This site on N-alpha-acetyltransferase 40 from Digenea posed a mixed chemical problem. Acidic side chains lay among aromatic rings, flanked by loops with exposed backbone, so a binder had to cover nonpolar surface without stranding polar groups away from water. An 88-residue minibinder was edited against it, each variant being compared with the best design so far, the baseline. All structures and outcomes were computed predictions, not measurements.

Target sequence: MRKHCIKSKNGGLISYKKSKAKELVNNANKISCLIKELNISLEIPDYLNVNNAITIECIKASKADVAIIDELMQLLQENMQSLYILSSWGWNTEAKRAEAFSSKSWLIICRCQTSDIQSIAGFVSFRFECEEEHPVLYCYEIQLYPQFRHLHVGTFLMNILLSISLALNMHRVMLTVFKSNKSAIKFFEKLGFETDETDPSMFKGVKTVDYRILSKLTIK

Starting binder: SAERAVLELVEAIAAFVEANGLEQEARVLQREEGGLPSFEISFRIDFRDPDTGRPRRLDFRVRFVAGPQRSHPQALSRALRRVQALVD

Predicted structure:
């Protein structure tokens, strides 16, 4: 009798796939500096409508100062709280903070220099996770102050995520977006994001929910 | 609200099960997890084994925690995939 063939080892078809995805995610999380070690280009692209005063920092959330986290959380709350309140999910400040700035999370912090003042323009919060048997980069937050919107800063940030995902052999970049957030949906669709295979609409007869799950493949 | 979100989740799963010609029974148990409302939803689905024709039952549970943005999508997606595997 084969113990691993009783599915613990030879259930190995599922274990093998999960083991590979977990390995890729674990290895991604061991990298101390994603931008440097993956040689990600941060050159200001031609389409960016801001002065060349943009800087990008990519760090684990656990490495960020509390004062920085407090500022990012305030931005997140200002941008998203009303959408959550209108949703079936509601808003919980502590839960949102814990999720967006978890020790499992990575941050991209975008800063803009005007004169002698450098201020935060926005941020991304993301994780490397297993979605069934696939390793994914999951974008938890992309948040900009209003004055930095419509300048293609969001496009620049999402392109950085796509580059990281590709460099680490993640299967895709995934996100969840409220259906009520029509401008965000249009933004992601313009970037080539499509309905993910896990979206409820992929299942016959499922009632509509107030969110979409979108993704963009990053396989070679 | 948390209660509305749980109802939406249960109704979506139940509708999918029933749309595929299956019968289901759901139970909801509320708990606390880290100070957040947490719900354990148990589904029981009766069906016939496609290979043998014998009656069978799938029992599965999903957990929903009110607050985290991924909780509802993950719970729904996992449940839908479990049911889809039965009908495939």
């Amino acid at each position: 009798m084969r113990k691993h063939c009783i599915k613990s080892k030879n259930g190995g078809l599922i274990s093998y796939k999960k083991s590979k995805a977990k390995e890729l995610v674990n290895n991604a999380n061991k990298i101390s500096c994603l931008i440097k070690e993956l040689n990600i280009s941060l050159e200001i692209p031609d389409y960016l409508n801001v002065n060349n005063a943009i800087t990008i920092e990519c760090i684990k959330a656990s490495k960020a100062d509390v004062a920085i986290i407090d500022e990012l959380m305030q931005l997140l709350q200002e941008n998203m709280q009303s959408l959550y309140i209108l949703s079936s999910w509601g808003w919980n400040t502590e839960a949102k903070r814990a999720e967006a700035f978890s020790s499992k999370s990575w941050l991209i912090i975008c800063r803009c220099q005007t004169s002698d003042i450098q201020s935060i323009a926005g941020f991304v919060s993301f994780r490397f996770e297993c979605e069934e048997e696939h390793p994914v980069l999951y974008c938890y937050e992309i948040q900009l102050y209003p004055q930095f919107r419509h300048l293609h800063v969001g496009t620049f940030l999402m392109n950085i995520l796509l580059s990281i995902s590709l460099a680490l052999n993640m299967h895709r970049v995934m996100l969840t977006v409220f259906k009520s957030n029509k401008s965000a949906i249009k933004f992601f669709e313009k970037l080539g994001f499509e309905t993910d295979e896990t979206d409820p609409s992929m299942f016959k007869g499922v009632k509509t929910v107030d969110y979409r799950i979108l993704s963009k493949l990053t396989i070679k | 609200s948390a209660e509305r979100a749980v109802l939406e989740l249960v109704e979506a799963i139940a509708a999918f099960v029933e749309a595929n010609g299956l019968e289901q029974e759901a139970r909801v148990l509320q708990r606390e997890e880290g100070g957040l409302p947490s719900f354990e939803i148990s589904f029981r689905i009766d069906f016939r084994d496609p290979d043998t024709g014998r009656p069978r039952r799938l029992d599965f549970r999903v957990r929903f925690v009110a607050g985290p943005q991924r909780s509802h999508p993950q719970a729904l997606s996992r449940a839908l995939r479990r049911v889809q595997a039965l009908v495939d």

## Variant 1: positions 8 and 70

The edits were E to R at position 8 and R to Y at position 70. In the binder's first helix, E8 hydrogen-bonded to target S88; in its second, R70 formed salt bridges with target E129 and E131. Predicted binding was far weaker. Y70 lay against target Y140 but made neither bridge, a likely cost, though R8 may have contributed.

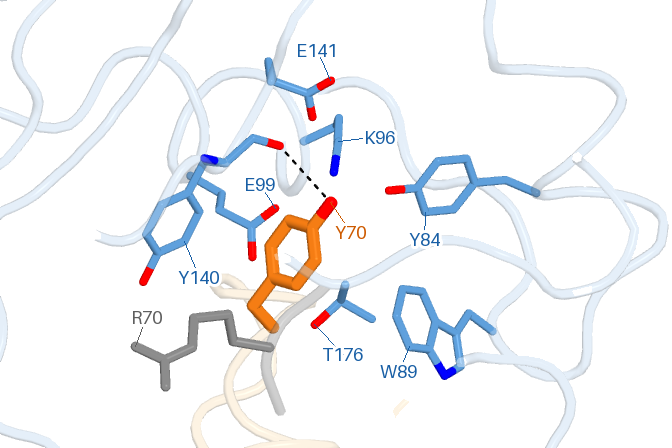
R to Y at position 70 near target E99, Y140 and T176, with the old side chain gray, the new orange and target residues blue. Only one of the repeated predictions is pictured each time, with dashes for its possible hydrogen bonds; the text counts only contacts that most of the models share.

## Variant 2: positions 8 and 68

E to F at position 8 came with P to A at position 68, a loop residue that grazed target A95 and E99. The prediction hardly moved. F8 traded the hydrogen bond for packing against target S88 and V209, perhaps an even exchange.

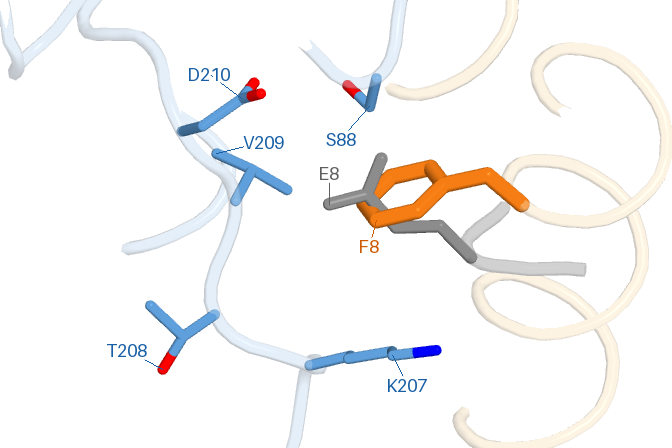
E to F at position 8, with target S88, V209 and D210.

## Variant 3: position 5

A to T at position 5 altered a first-helix residue resting on target W89. Predicted binding was about the same. T5 hydrogen-bonded to the backbone of target S88, but binder E8 lost its bond to that serine, possibly cancelling the gain.

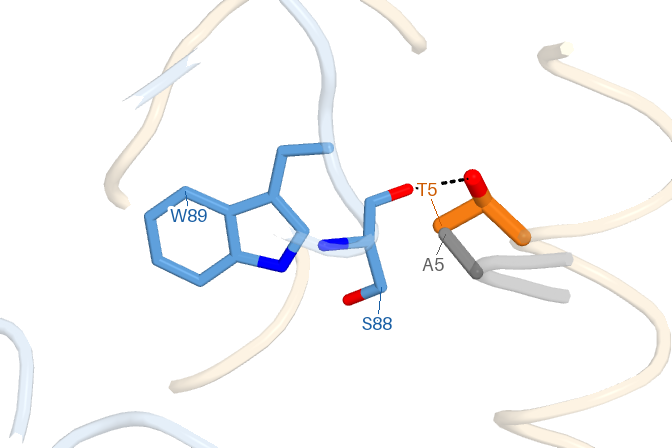
A to T at position 5, with target S88 and W89.

## Variant 4: positions 36 and 70

L to E at position 36 changed a strand residue touching target A95, while R to A at position 70 removed the bridging arginine. The variant came out far behind in the prediction, with no reliable placement. Adding negative charge and removing positive charge plausibly suited this acidic site poorly.

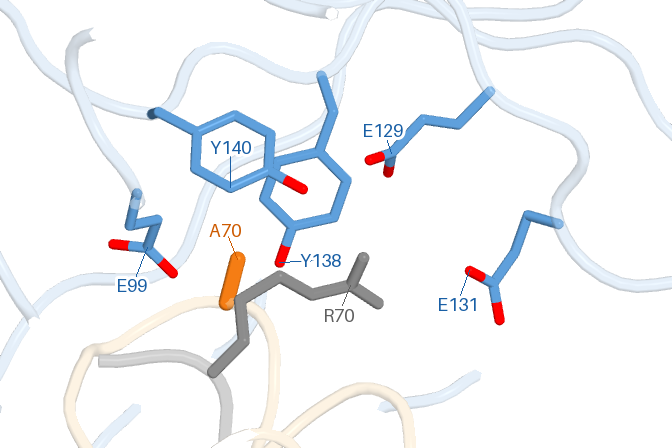
R to A at position 70, with target E129 and E131.

## Variant 5: positions 4 and 70

R to S at position 4, which leaned on target S88, accompanied R to L at position 70. The pair was computed to be strongly unfavorable. S4 made no lasting contact. L70 still met target Y138 and Y140, suggesting that packing could not replace the salt bridges, though the edits were not separated.

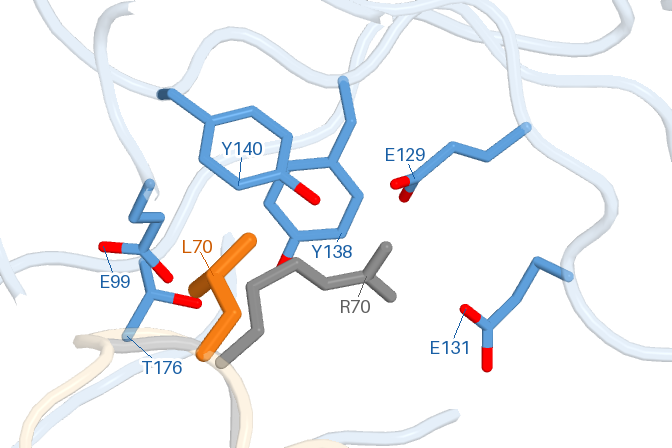
R to L at position 70, with target Y138, Y140 and T176.

## Variant 6: position 70

R to K at position 70 kept a positive charge beside target E129 and E131. This variant was predicted to bind worse. Lysine bridged only to E129, so arginine's broader, forked tip was probably needed to reach both carboxylates.

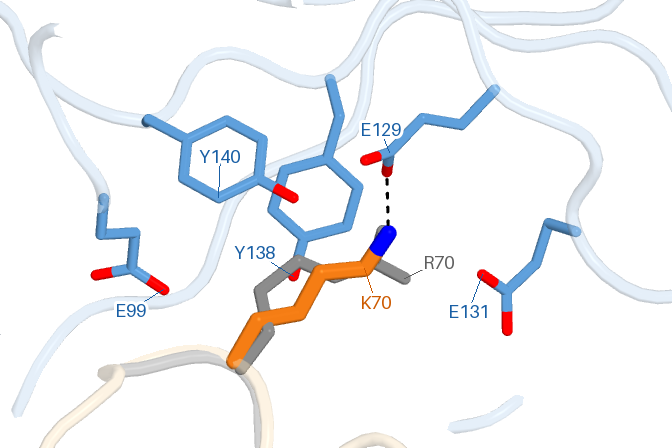
R to K at position 70, with target E129 and E131.

## Variant 7: positions 19 and 80

A to E at position 19 was paired with L to F at position 80. Binder A19 skimmed target K204 and G205, and L80, in the second helix, nestled against target P200, F203 and V206. Predicted binding was much weaker, and no dependable pose emerged. The ring may have crowded leucine's niche, but either edit could have been responsible.

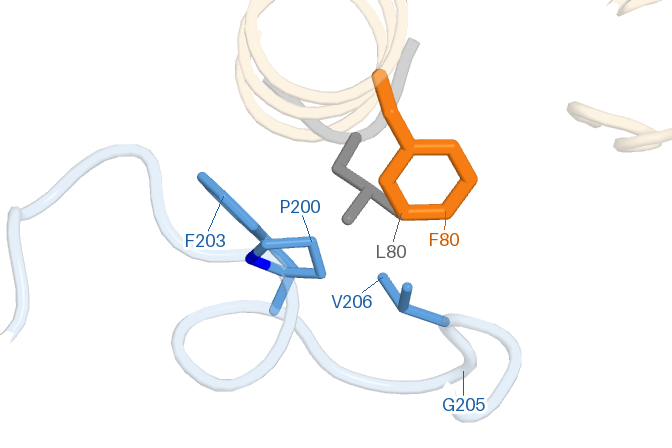
L to F at position 80, with target P200, F203 and V206.

## Variant 8: position 19

A to L at position 19 enlarged the first-helix residue near target K204 and G205. It came out level in the prediction. L19 reached target G205 while binder F16 lost contact with target K204, perhaps leaving no net benefit.

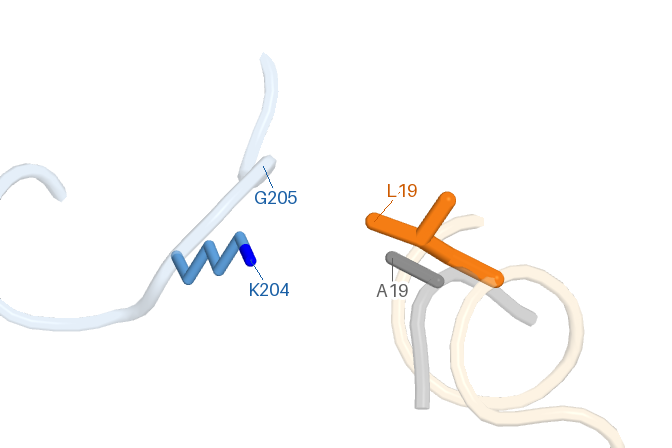
A to L at position 19, with target K204 and G205.

## Variant 9: position 16

F to H at position 16 replaced a first-helix ring lying against target F203, K204 and V206. The variant was predicted to bind better and became the baseline. In a shifted pose, H16 still touched F203 and K204 and added a hydrogen bond to the latter's backbone. A polar ring likely suited a loop offering both nonpolar surface and exposed backbone.

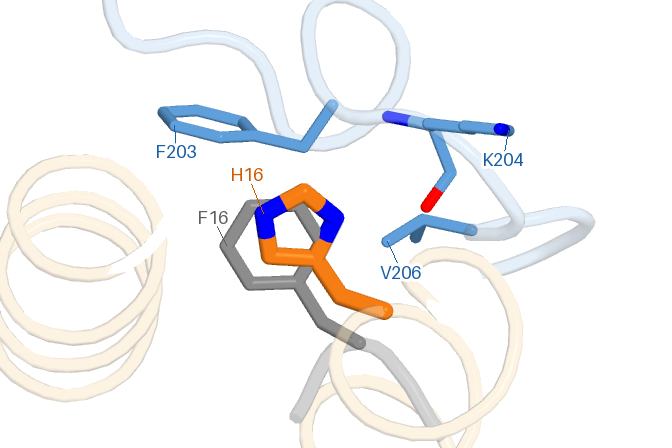
F to H at position 16, with target F203, K204 and V206.

## Variant 10: position 68

With H16 carried forward, P to F at position 68 changed the loop residue that brushed target E99. The edit was expected to hurt greatly, and the binder could not be placed with confidence. No contacts were available to explain why.

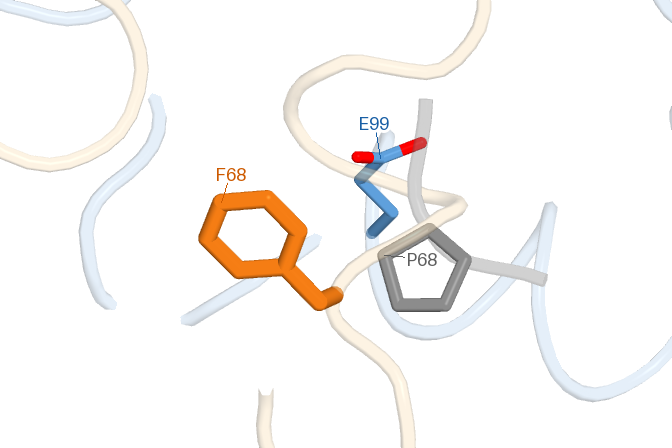
P to F at position 68, overlaid on the baseline pose near target E99.

## Variant 11: positions 80 and 81

L to F at position 80 was combined with R to N at position 81. L80 sat against target P200, F203 and V206, and R81 formed a salt bridge with target E132. The variant fell far behind in the prediction and had no credible pose. A second setback with F80 cast suspicion on its bulk, although asparagine also gave up the charge.

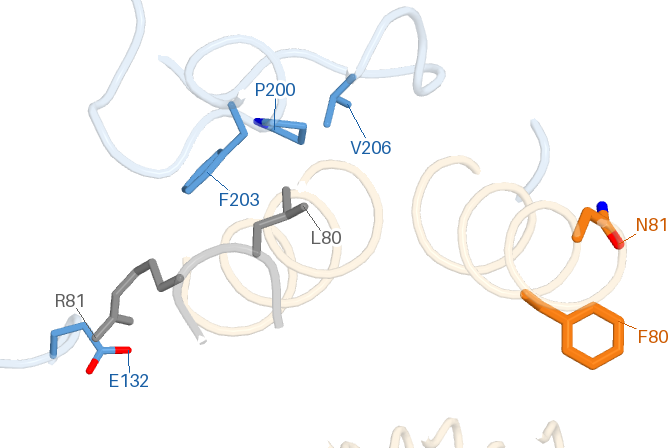
L to F at position 80 and R to N at position 81, overlaid on the baseline pose near target E132, P200 and F203.

## Variant 12: positions 69 and 72

Both edits lay in the second helix: Q to P at position 69 and H to R at position 72. Q69 hydrogen-bonded to target E99 and the backbone of Y140; H72 touched target W89 and bonded to Y211. Predicted binding was weaker. The binder shifted, with P69 against target Y84, W89, K96 and E99, and R72 bonding to target S88. Arginine may have fitted this aromatic patch less well.

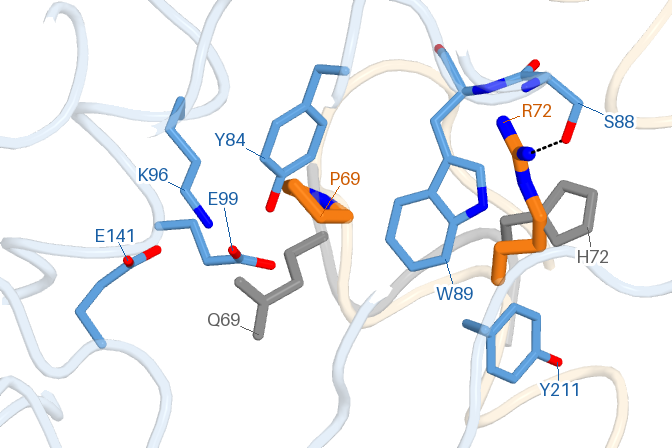
Q to P at position 69 and H to R at position 72, with target S88, W89 and Y211.

## Variant 13: positions 19 and 69

A to T at position 19, now resting on target K204, came with Q to L at position 69, beside target E99 and Y140. Together they were computed to be unfavorable. The pose moved, T19 added target G205, and L69 met target W89 and T176 but lost the bond to the Y140 backbone. These contacts did not clearly explain the decline.

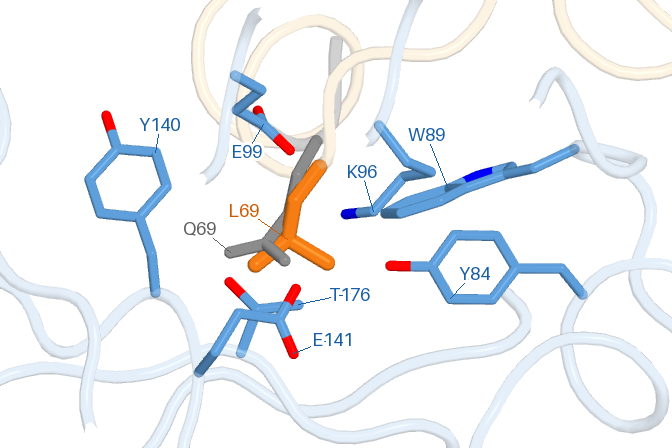
Q to L at position 69, with target W89, Y140 and T176.

## Variant 14: positions 69 and 70

Q to I at position 69 and R to Q at position 70 altered neighbors that both touched target E99 and Y140. The variant was predicted to bind far worse, and its placement was uncertain. Neutral glutamine could not supply arginine's salt bridges, a probable factor, though isoleucine's share was unknown.

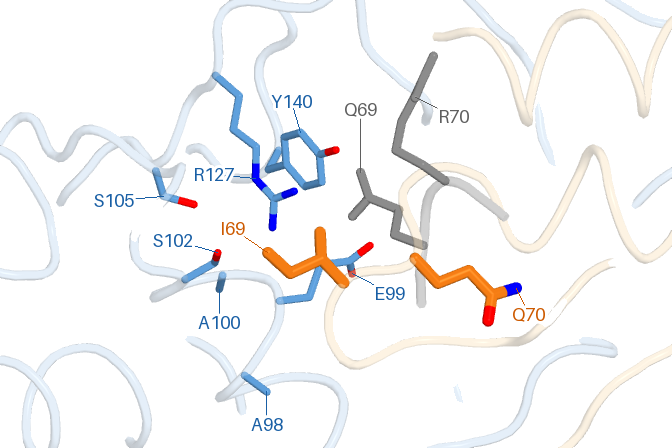
Q to I at position 69 and R to Q at position 70, overlaid on the baseline pose near target E99 and Y140.

## Variant 15: position 69

Q to P at position 69, alone this time, removed the amide bonded to the backbone of target Y140. Predicted binding was essentially unchanged, and the baseline stayed. In a shifted pose, proline's packing against target Y84, W89, K96 and E99 apparently compensated. This implicated R72 in variant 12, though probably not through the lost contact with target Y211, which H72 also gave up here.

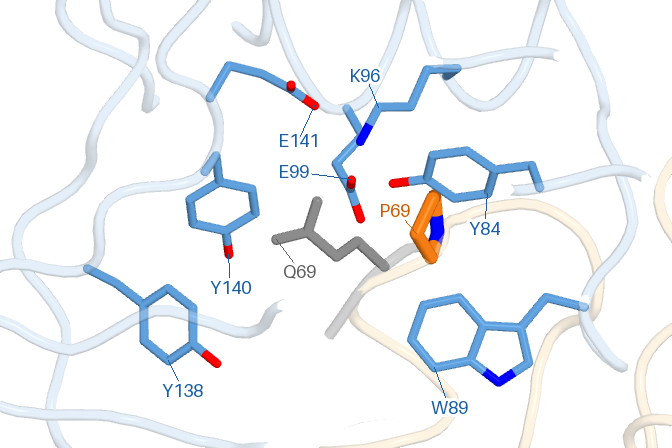
Q to P at position 69, with target Y84, W89, K96 and E99.

## Variant 16: positions 8 and 76

The edits were E to L at position 8 and L to Q at position 76. E8 bonded to target S88 and the backbone of D210, while L76, in the second helix, covered target P200. The pair was expected to hurt badly and gave no trustworthy pose. A polar amide may have been a poor partner for proline's ring, but neither edit was isolated.

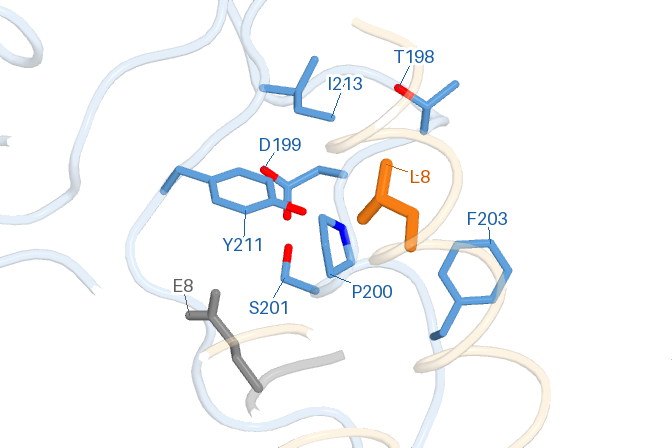
E to L at position 8, overlaid on the baseline pose, with target P200, F203 and Y211 drawn.

## Variant 17: positions 68 and 73

P to F at position 68 was joined by P to Q at position 73. P68 only grazed target E99, and P73, within the second helix, touched target W89 and Y211. The variant came out ahead in the prediction, and both edits were kept. The binder repositioned, laying F68 against target A95, A98 and E99, and Q73 against target Y211 and I213. Since F68 alone had been strongly unfavorable, replacing the helical proline may have let the ring settle. Q73 was never tried alone.

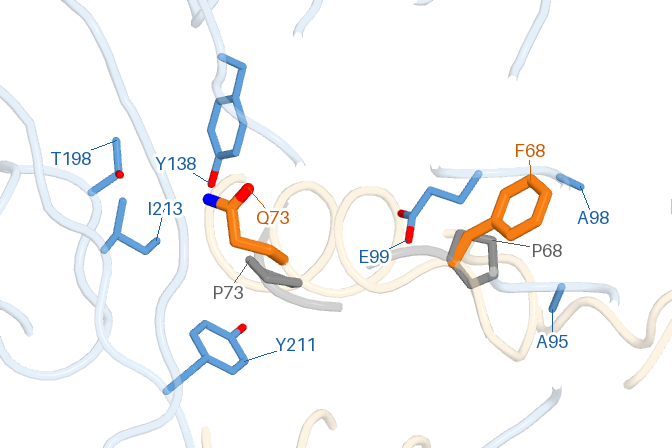
P to F at position 68 and P to Q at position 73, with target A95, A98, Y211 and I213.

## What the predictions favored

The best design overall carried H16, F68 and Q73, and was predicted to bind better than the start.

Final binder: SAERAVLELVEAIAAHVEANGLEQEARVLQREEGGLPSFEISFRIDFRDPDTGRPRRLDFRVRFVAGFQRSHQQALSRALRRVQALVD

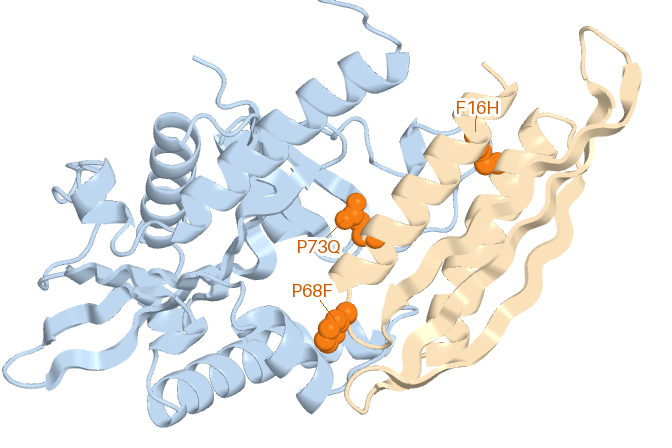
The final complex, with the target pale blue, the binder pale orange and the changed side chains as orange spheres.

The predictions favored arginine at binder position 70, spanning target E129 and E131 beside Y138 and Y140. Every variant replacing it fell behind, even with lysine. At position 16 they preferred a ring that could also hydrogen-bond to the backbone of target K204. Phenylalanine at 68 was favored together with glutamine at 73, and was one to avoid while proline remained there.

On the weaker evidence of paired edits, the predictions also favored keeping histidine at 72 against target W89, leucines at 76 and 80 around target P200, and arginine at 81 opposite target E132. Positions 5, 8, 19 and 69 each tolerated a substitution without gain. Overall, the modelled site favored positive charge at its glutamates and modest aliphatic side chains at its proline, where variants bringing a bulky ring or a polar amide fared poorly.